Antibody recognition of a BrnT family toxin

The target is a BrnT family toxin from Desulfovibrionaceae, or possibly one domain of it.

Target sequence: MRFEFDTNKSHANRTKHGIDFIEIQALWDDPDLLVIPAKTEDEPRFLAIGRIAGKHWSVVITFRGQAVRIISARRSRKNEVLLYEG

The binder is an antibody Fv with a heavy chain (HC) and a light chain (LC), each numbered sequentially rather than by an antibody scheme.

Starting design: VH: QVQLVESGGGVVQPGRSLRLSCAASGFTLSNKAIHWVRQAPGKGLEWVAVMKGDGGTTDYVDSVKGRFTISRDNSKNTLYLQMNRLRAEDTAVYYCARIHGNSNYDVPISVYNGFNVWGQGTTVTVSS VL: DIQMTQSPSSLSASVGDRVTITCRASQGIGYAIGWYQQKPGKAPKRLIYAAALLSSGVPSRFSGSGSGTEFTLTISSVQPEDFVTYYCLQGYSLPYTFGGGTKVEIK

The two are predicted to dock like this:
């Protein structure tokens, strides 16, 4: 799977949320990765919810042809964890 | 590790009944949607039925409605497919399959993830 | 019910060929499609979900695209182990429905 992202946004995301857009790619090793639609008016966006080393992360993505563009990444909120775990 | 294992297949005459089991391990059945998918010999895949994690919401393909019933035993972490009044066209390999996510909501989680866990199947043959 | 029209029903290819398989939905389904590989005598294996997301452990030669009503699975350079059957599945609304399948055969 190919990923794209803005390098400046990746660095800012690490400062703000403790993970950059290279590190978050490990989320796609989660066989139980959950993908749901995210609200948007421009291009379709999606929320990917998964686990890395026992921690839940939520990632906003969009599709660029056959590549996945990472928009933002953060620790999952309580309702997102409930949706992922049940 | 997350696993589904089907059992209970066999050879039966038309009009008879069978009960298939789908035993889950590595996750709790009670908050997941579990589906049955079948494949007749030499044919494609056909969705058959679902039970949502709440245990009360079920749905079936029209050809089996009134004949097949899903039930669940949470203490055994096992789902059942009761198949009554079997017909020759019910001959197939039967798989159970899981969609990830909390199916207690009517959300489109299954819409995007599809079946990420499958059992290996159990064969049902309905013949004279 | 949503019908999934999968084409072709079979195709012949040589190792290294680019293979394209198409599914057309009878109504819009957004990105709610998956692609499955099935080897003889085995359970289906999810290759692609959410139209374009590659499942863990699936080789990068597989890719998916499309939205709405028209979807494709592409194998960029077919390998000997890829000469098996492929199915699309819509997960937009119950009953979920599979395409008719595509058998990829060695030329």
């Amino acid at each position: 799977m190919r990923f794209e992202f803005d390098t400046n946004k990746s660095h800012a995301n690490r400062t703000k949320h403790g993970i950059d857009f290279i590190e978050i790619q490990a989320l796609w090793d989660d066989p139980d990765l959950l993908v749901i639609p995210a609200k948007t008016e421009d291009e379709p966006r999606f929320l990917a919810i998964g686990r890395i080393a026992g921690k839940h992360w939520s990632v906003v993505i969009t599709f660029r042809g056959q590549a996945v563009r990472i928009i933002s990444a953060r620790r999952s909120r309580k309702n997102e964890v409930l949706l992922y775990e049940g | 590790q997350v696993q589904l294992v089907e059992s209970g297949g066999g050879v039966v005459q038309p009009g008879r009944s069978l009960r298939l089991s789908c035993a889950a391990s590595g996750f709790t059945l009670s908050n997941k949607a579990i589906h049955w998918v079948r494949q007749a010999p030499g044919k494609g895949l056909e969705w058959v039925a679902v039970m949502k994690g709440d245990g009360g919401t079920t749905d079936y393909v029209d050809s089996v409605k009134g004949r097949f019933t899903i039930s669940r035993d949470n203490s055994k972490n096992t789902l059942y497919l009761q198949m009554n009044r079997l017909r020759a066209e019910d001959t197939a390999v039967y798989y159970c399959a899981r969609i990830h996510g909390n199916s207690n909501y009517d959300v489109p989680i299954s819409v995007y993830n599809g079946f990420n866990v499958w059992g290996q199947g159990t064969t049902v043959t309905v013949s004279s | 019910d949503i019908q999934m029209t999968q084409s072709p029903s079979s195709l012949s290819a040589s190792v290294g060929d680019r293979v394209t398989i198409t599914c057309r939905a009878s109504q819009g389904i957004g990105y709610a499609i998956g692609w499955y590989q099935q080897k003889p005598g085995k359970a289906p294996k999810r290759l692609i979900y959410a139209a374009a997301l590659l499942s863990s452990g699936v080789p990068s030669r597989f890719s998916g695209s499309g939205s709405g009503t028209e979807f494709t699975l592409t194998i960029s350079s077919v390998q000997p182990e890829d000469f098996v059957t492929y199915y699309c599945l819509q997960g937009y609304s119950l009953p979920y429905t599979f395409g008719g399948g595509t058998k990829v055969e060695i030329k």

The site spans a hydrophobic strand surface (target L34 to P37, F46, I61 and F63), the loop carrying target D32, and the helix at target L82 to E85. Initially, CDR-H3 reaches across all three regions, while the LC sits near target M1, F63 and Q66. All structures and outcomes here are computed predictions, not experimental measurements. Each step mutates the best design so far, called the baseline, and is compared with it.

Step 1. The mutations are HC N102→K/LC L54→R. HC N102, in CDR-H3, makes a backbone hydrogen bond with target L83 and rests against target L83 and G86; LC L54, in CDR-L2, touches target M1. The sequence containing both is predicted to bind more loosely and is set aside. The arginine still reaches target M1, and the lysine keeps the backbone bond but loses the packing. The compact asparagine may fit the helix end better, although either mutation could be responsible.

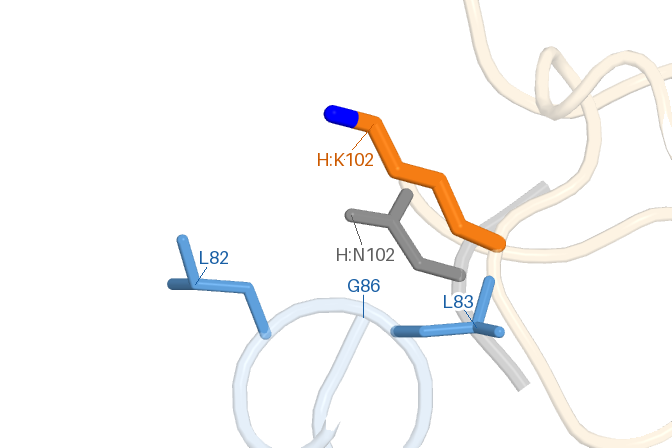
HC N102→K beside target L82, L83 and G86, with the old side chain gray, the new one orange and target residues blue. The close-ups each come from a single predicted structure, whose polar contacts are dashed; the description keeps to bonds found in a majority of the models.

Step 2. LC A52→P replaces a CDR-L2 alanine lying against target F63. In this variant, predicted recognition is greatly improved, and it becomes the baseline. The proline touches both target F63 and Q66. Farther away, HC Y105 gains target L82 and HC V107 gains target I36, while HC N113 loses target L34. The ring probably adds nonpolar surface while stiffening the loop in a suitable shape.

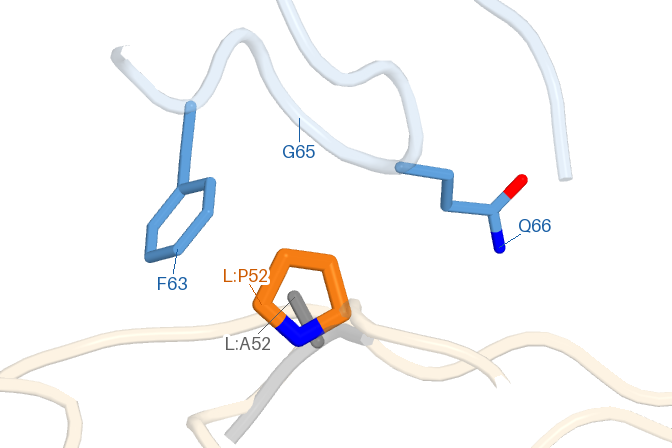
LC A52→P with target F63, G65 and Q66.

Step 3. In HC Y105→V/LC Y49→F, the CDR-H3 tyrosine covers target L82 and L83, and the framework tyrosine only grazes target L33 and V35. Relative to the baseline, the pair makes the modelled interaction stronger, and both are carried forward. The valine retains only target L83, which HC I109 releases, while the phenylalanine settles against target V35. Removing a hydroxyl plausibly suits that nonpolar neighbor, but this step cannot apportion the credit.

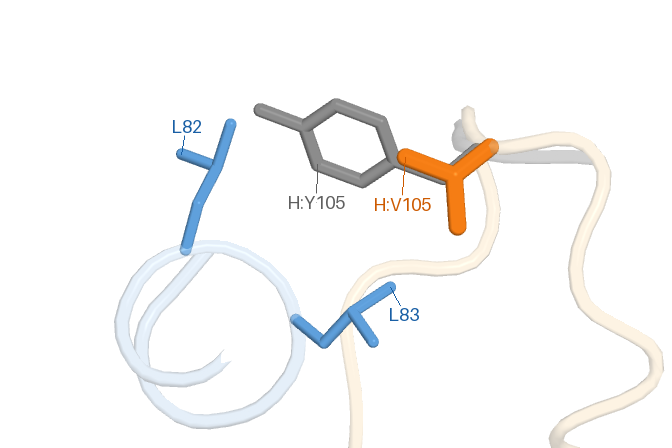
HC Y105→V with target L82 and L83.

Step 4. HC S110→P/LC F49→Y changes a CDR-H3 serine with no lasting target contact and the phenylalanine on target V35. On this prediction, the pair would make binding weaker, so the baseline stands. The proline stays clear of the target and the tyrosine still meets target V35. HC I109 replaces HC V107 at target I36, and LC S63 loses its packing with target Q66. A constrained CDR-H3 or the restored hydroxyl could be the cause.

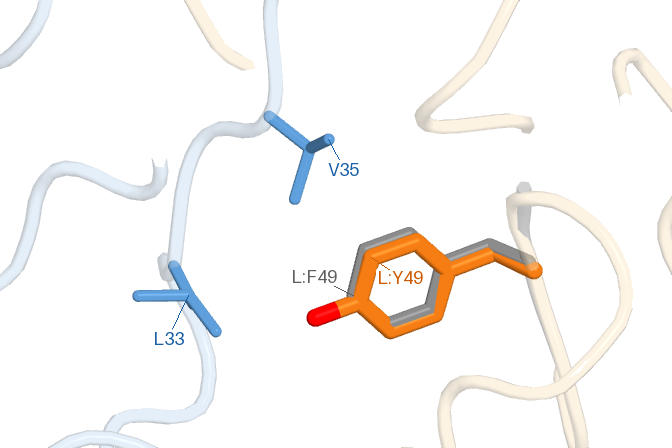
LC F49→Y with target L33 and V35.

Step 5. Consider HC Y112→W/HC N113→Q, both in CDR-H3. The tyrosine lies on target P37 and F46; the asparagine touches target V35 and hydrogen-bonds to its backbone. The pair is expected to hurt binding and is dropped. The glutamine preserves the bond and leans on target L34, but the tryptophan loses steady contact, with HC V111 moving onto target V35, P37 and F46. The larger ring may not fit where tyrosine does.

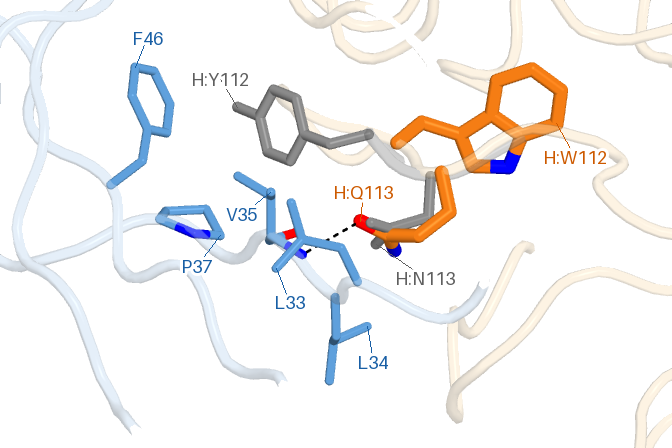
HC Y112→W/HC N113→Q with target L33, L34, V35, P37 and F46.

Step 6. HC V107→P/LC F49→Y alters a CDR-H3 valine touching target I36 and L83, along with the phenylalanine at target V35. The sequence containing them is predicted to bind much more loosely and is discarded. The proline disengages, and the tyrosine merely brushes target L33 and V35. HC I109 picks up target I36, but HC P108, HC N113 and LC S56 lose packing with target P37, V35 and D29, respectively. Such scattered losses suggest a distorted loop and a shifted fit.

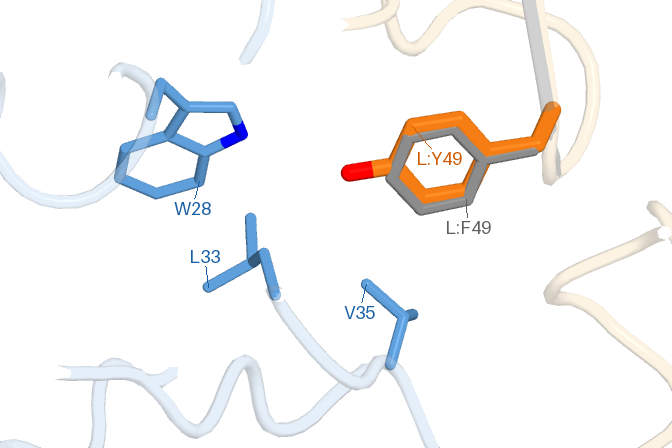
LC F49→Y with target W28, L33 and V35.

Step 7. HC V111→F enlarges a CDR-H3 residue that has no regular contact with the target. In this variant, computed recognition is poorer, and valine stays. The phenylalanine finds no partner, and HC V107 loses target I36. The added bulk may disturb the loop indirectly.

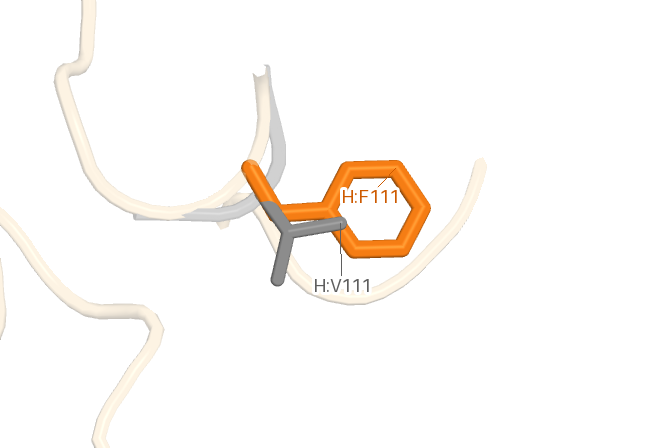
HC V111→F, with no target residue close enough to draw.

Step 8. HC K32→F replaces a CDR-H1 lysine hydrogen-bonded to the backbone of target E85. Relative to the baseline, it makes the predicted interaction weaker and is not kept. The ring only skims target E85, although HC I109 regains target L83. A phenyl group cannot donate the lost hydrogen bond, which probably explains the cost.

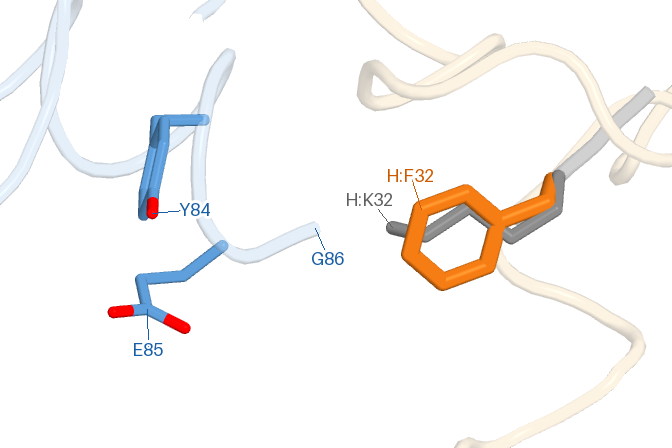
HC K32→F with target Y84, E85 and G86.

Step 9. In HC G101→Y/HC V105→L, the CDR-H3 glycine lightly touches target L34, L83 and Y84, and the valine rests on target L83. On this prediction, binding would be far weaker, and neither is retained. The leucine keeps target L83, but the tyrosine makes no stable contact. HC V107 and HC P108 leave target I36 and P37, and HC N113 shifts its packing from target V35 to L34, gaining a bond to the target L33 backbone. The loop may need glycine's small size or flexibility.

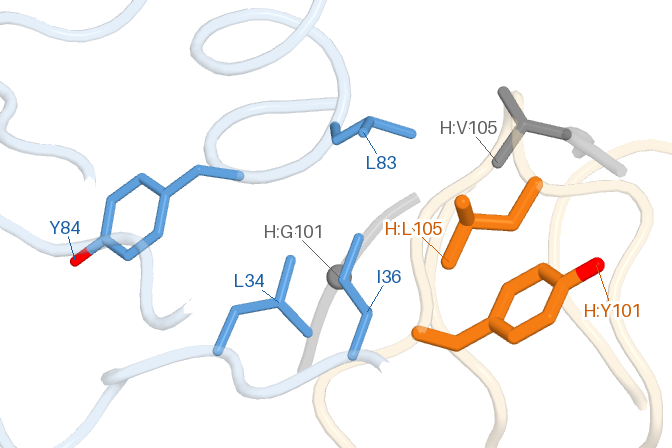
HC G101→Y/HC V105→L with target L34, I36, L83 and Y84.

Step 10. Next comes HC N102→D/LC L53→M. The asparagine holds the helix end at target L83 and G86, while the CDR-L2 leucine nestles among target V35, I61 and F63. The pair is modelled to hurt binding, leaving the baseline unchanged. The aspartate detaches, and the methionine touches target W28 and F63 instead. HC V105 and HC V107 lose hydrophobic contacts, and HC N116 loses its hydrogen bond to target D32. Negative charge may be unwelcome at the helix end, and branched leucine may fill its patch better.

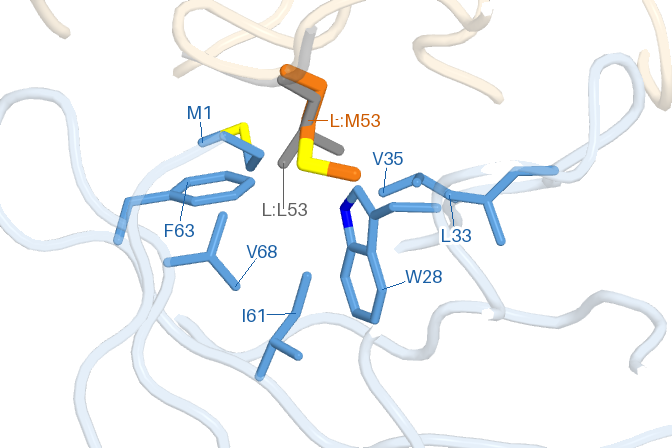
LC L53→M with target W28, V35, I61, F63 and nearby residues.

Step 11. HC G55→E, in CDR-H2, and HC S110→Q, in CDR-H3, change positions without persistent target contacts. The sequence containing both is predicted to bind more tightly and becomes the baseline. Neither new side chain engages the target, though HC N113 regains target L34. The contacts do not explain the gain or show which mutation matters.

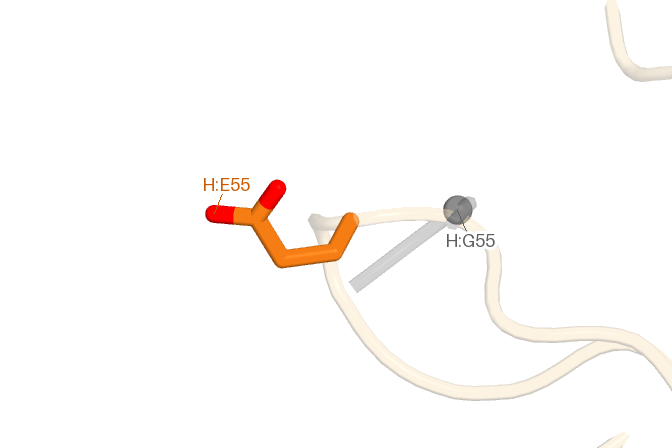
HC G55→E, with no target residue near enough to show.

Step 12. LC F49→Y, now alone, adds a hydroxyl to the ring lying on target V35. In this variant, predicted recognition is poorer, so phenylalanine remains. The tyrosine only grazes target W28, L33 and V35, while HC N113 loses its packing with target L34 and LC L53 loses target I61. This isolated change suggests that the hydroxyl fits the nonpolar patch less well.

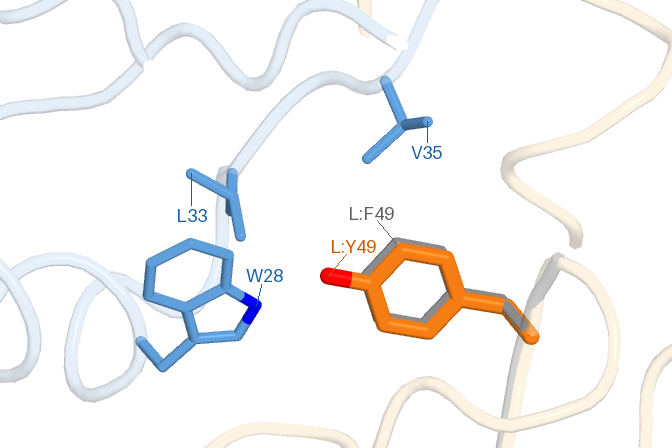
LC F49→Y beside target W28, L33 and V35.

Step 13. HC K52→R/HC V111→F changes residues in CDR-H2 and CDR-H3, neither in sustained contact with the target. Relative to the baseline, the pair makes the computed interaction weaker and is set aside. Both replacements remain unengaged, while HC H100 gains target L34. The contacts offer no clear reason, but step 7 suggests the phenylalanine could account for it.

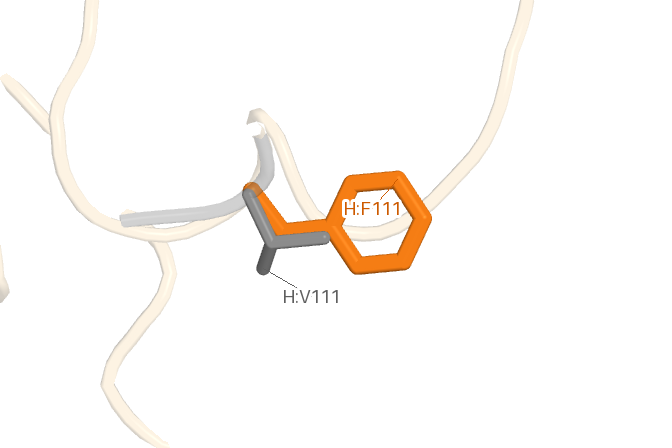
HC V111→F, with no target residue within drawing range.

Step 14. HC N104→S/LC F49→Y pairs a change at a noncontacting CDR-H3 asparagine with another at the ring on target V35. On this prediction, binding would be about the same, and the baseline is retained. The serine stays off the target, and the tyrosine again just brushes target W28, L33 and V35. Either the serine compensates in a way the contacts do not show, or the hydroxyl's cost is modest.

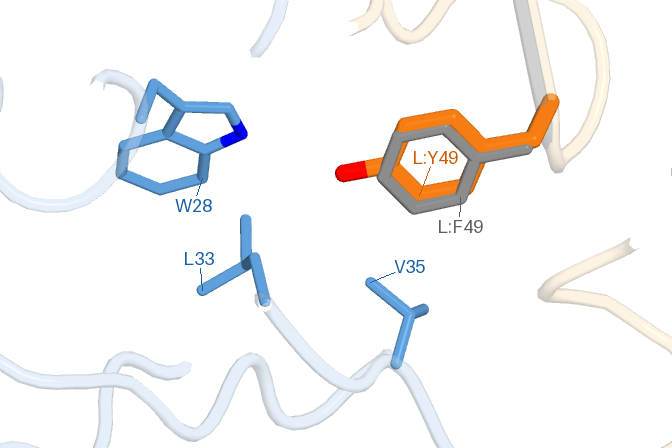
LC F49→Y near target W28, L33 and V35.

Step 15. Take HC G101→R/HC P108→E, both in CDR-H3. The glycine skirts target L34, L83 and Y84, and the proline sits against target P37. The pair is predicted to hurt binding badly and is dropped. The arginine forms salt bridges with target D32 and E85 but approaches the like charge of target R51, while the glutamate loses contact. HC H100 loses its bond to the target Y84 backbone, HC N102 trades its backbone-to-backbone bond with target L83 for a side-chain one, and HC V105 leaves that leucine. The salt bridges apparently cannot repay the disrupted fit.

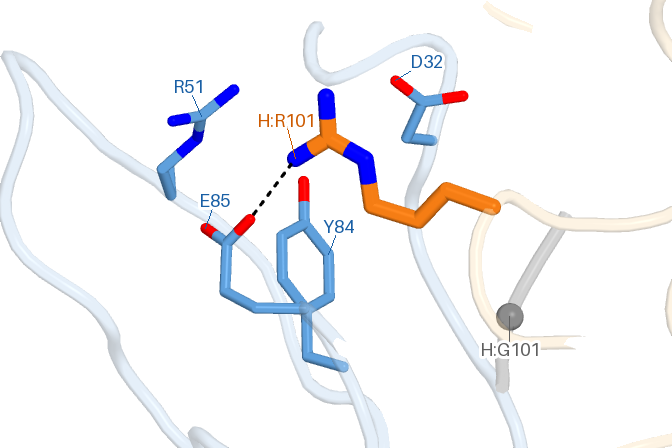
HC G101→R with target D32, R51, Y84 and E85, the old binder laid onto the new pose.

Step 16. LC Y92→R replaces a CDR-L3 tyrosine with no steady partner on the target. The sequence containing it is predicted to bind about as tightly, and it is not adopted. The arginine is equally unengaged, consistent with a position outside the interface.

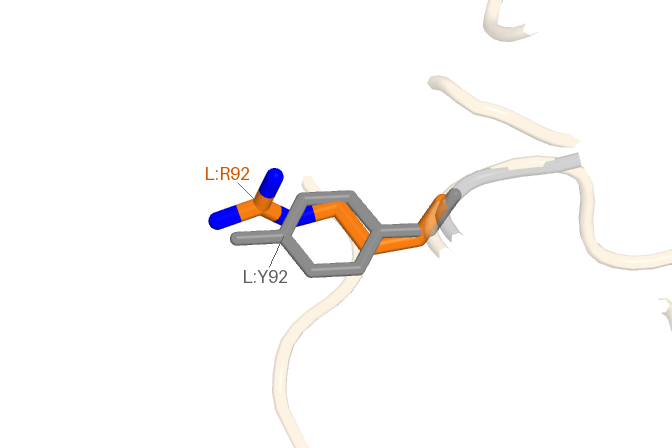
LC Y92→R, with no target residue close enough to appear.

Step 17. HC I109→Y/LC L53→Y replaces the CDR-H3 isoleucine on target L34 and L83 and the leucine among target V35, I61, F63 and V68. In this variant, predicted recognition is far poorer, and the baseline stands. The complex cannot be modelled reliably, so new contacts cannot be assigned. Bulky rings may overfill one or both aliphatic sites.

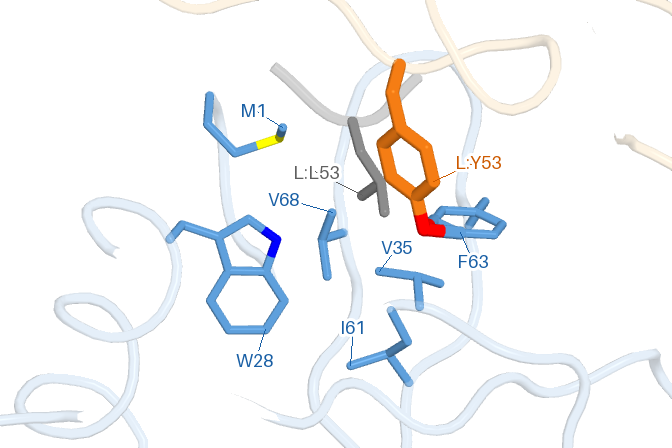
LC L53→Y with target V35, I61, F63, V68 and nearby residues.

Step 18. HC P108→D/HC V111→F alters the proline on target P37 and the noncontacting valine nearby. Relative to the baseline, the pair makes the modelled interaction weaker and is not kept. The aspartate only grazes target P37, the phenylalanine remains unengaged, and HC N116 loses its bond to the target P31 backbone. A carboxylate probably matches target P37 poorly, although the phenylalanine is already unfavorable alone.

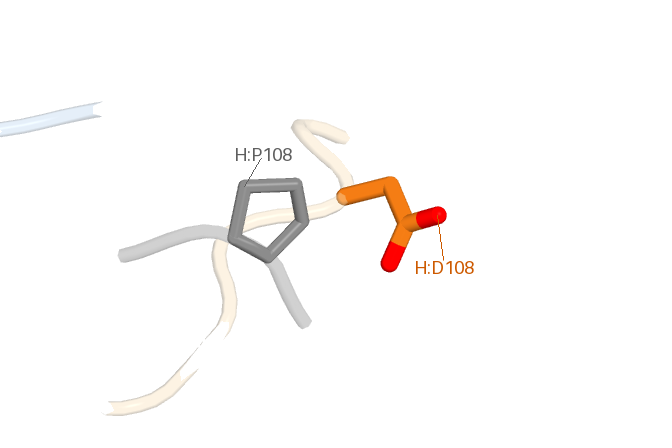
HC P108→D, the old binder laid onto the new pose, with no target residue close enough to draw.

The best design is that of step 11, carrying HC G55→E/HC Y105→V/HC S110→Q/LC Y49→F/LC A52→P. Its interface is modelled with confidence, and it is predicted to bind far better than the start.

Final design: VH: QVQLVESGGGVVQPGRSLRLSCAASGFTLSNKAIHWVRQAPGKGLEWVAVMKGDEGTTDYVDSVKGRFTISRDNSKNTLYLQMNRLRAEDTAVYYCARIHGNSNVDVPIQVYNGFNVWGQGTTVTVSS VL: DIQMTQSPSSLSASVGDRVTITCRASQGIGYAIGWYQQKPGKAPKRLIFAAPLLSSGVPSRFSGSGSGTEFTLTISSVQPEDFVTYYCLQGYSLPYTFGGGTKVEIK

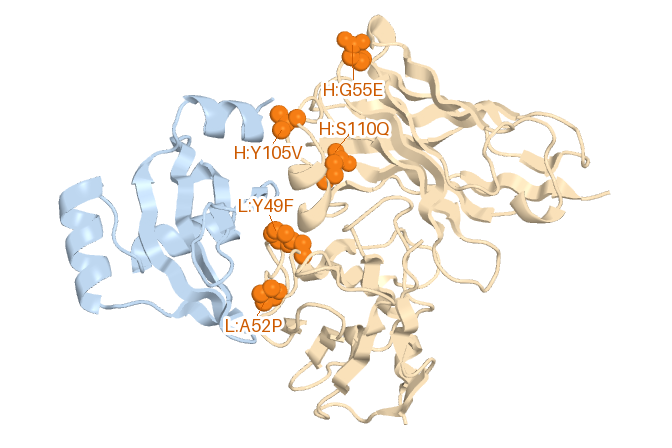
The whole final complex, with the target pale blue, the binder pale orange and side chains differing from the start as orange spheres.

The predictions favor closely fitted nonpolar side chains over the target's strands: proline at LC 52 against target F63 and Q66, phenylalanine at LC 49 on target V35, and leucine at LC 53 among target V35, I61, F63 and V68. LC Y31 and HC Y112 cover target F46, HC P108 meets target P37, and HC V105 and HC I109 share target L83.

Around this core, the favored design keeps polar anchors. HC R98 and HC N116 engage target D32, while HC K32, H100, N102 and N113 hydrogen-bond to the backbone of target E85, Y84, L83 and V35, respectively.

The predictions disfavor phenylalanine at HC 32 or HC 111 and, less consistently, tyrosine at LC 49. On evidence from paired mutations only, they also argue against enlarging HC G101, HC I109, HC Y112 or LC L53, placing charge at HC 102 or HC 108, and adding proline at HC 107 or HC 110.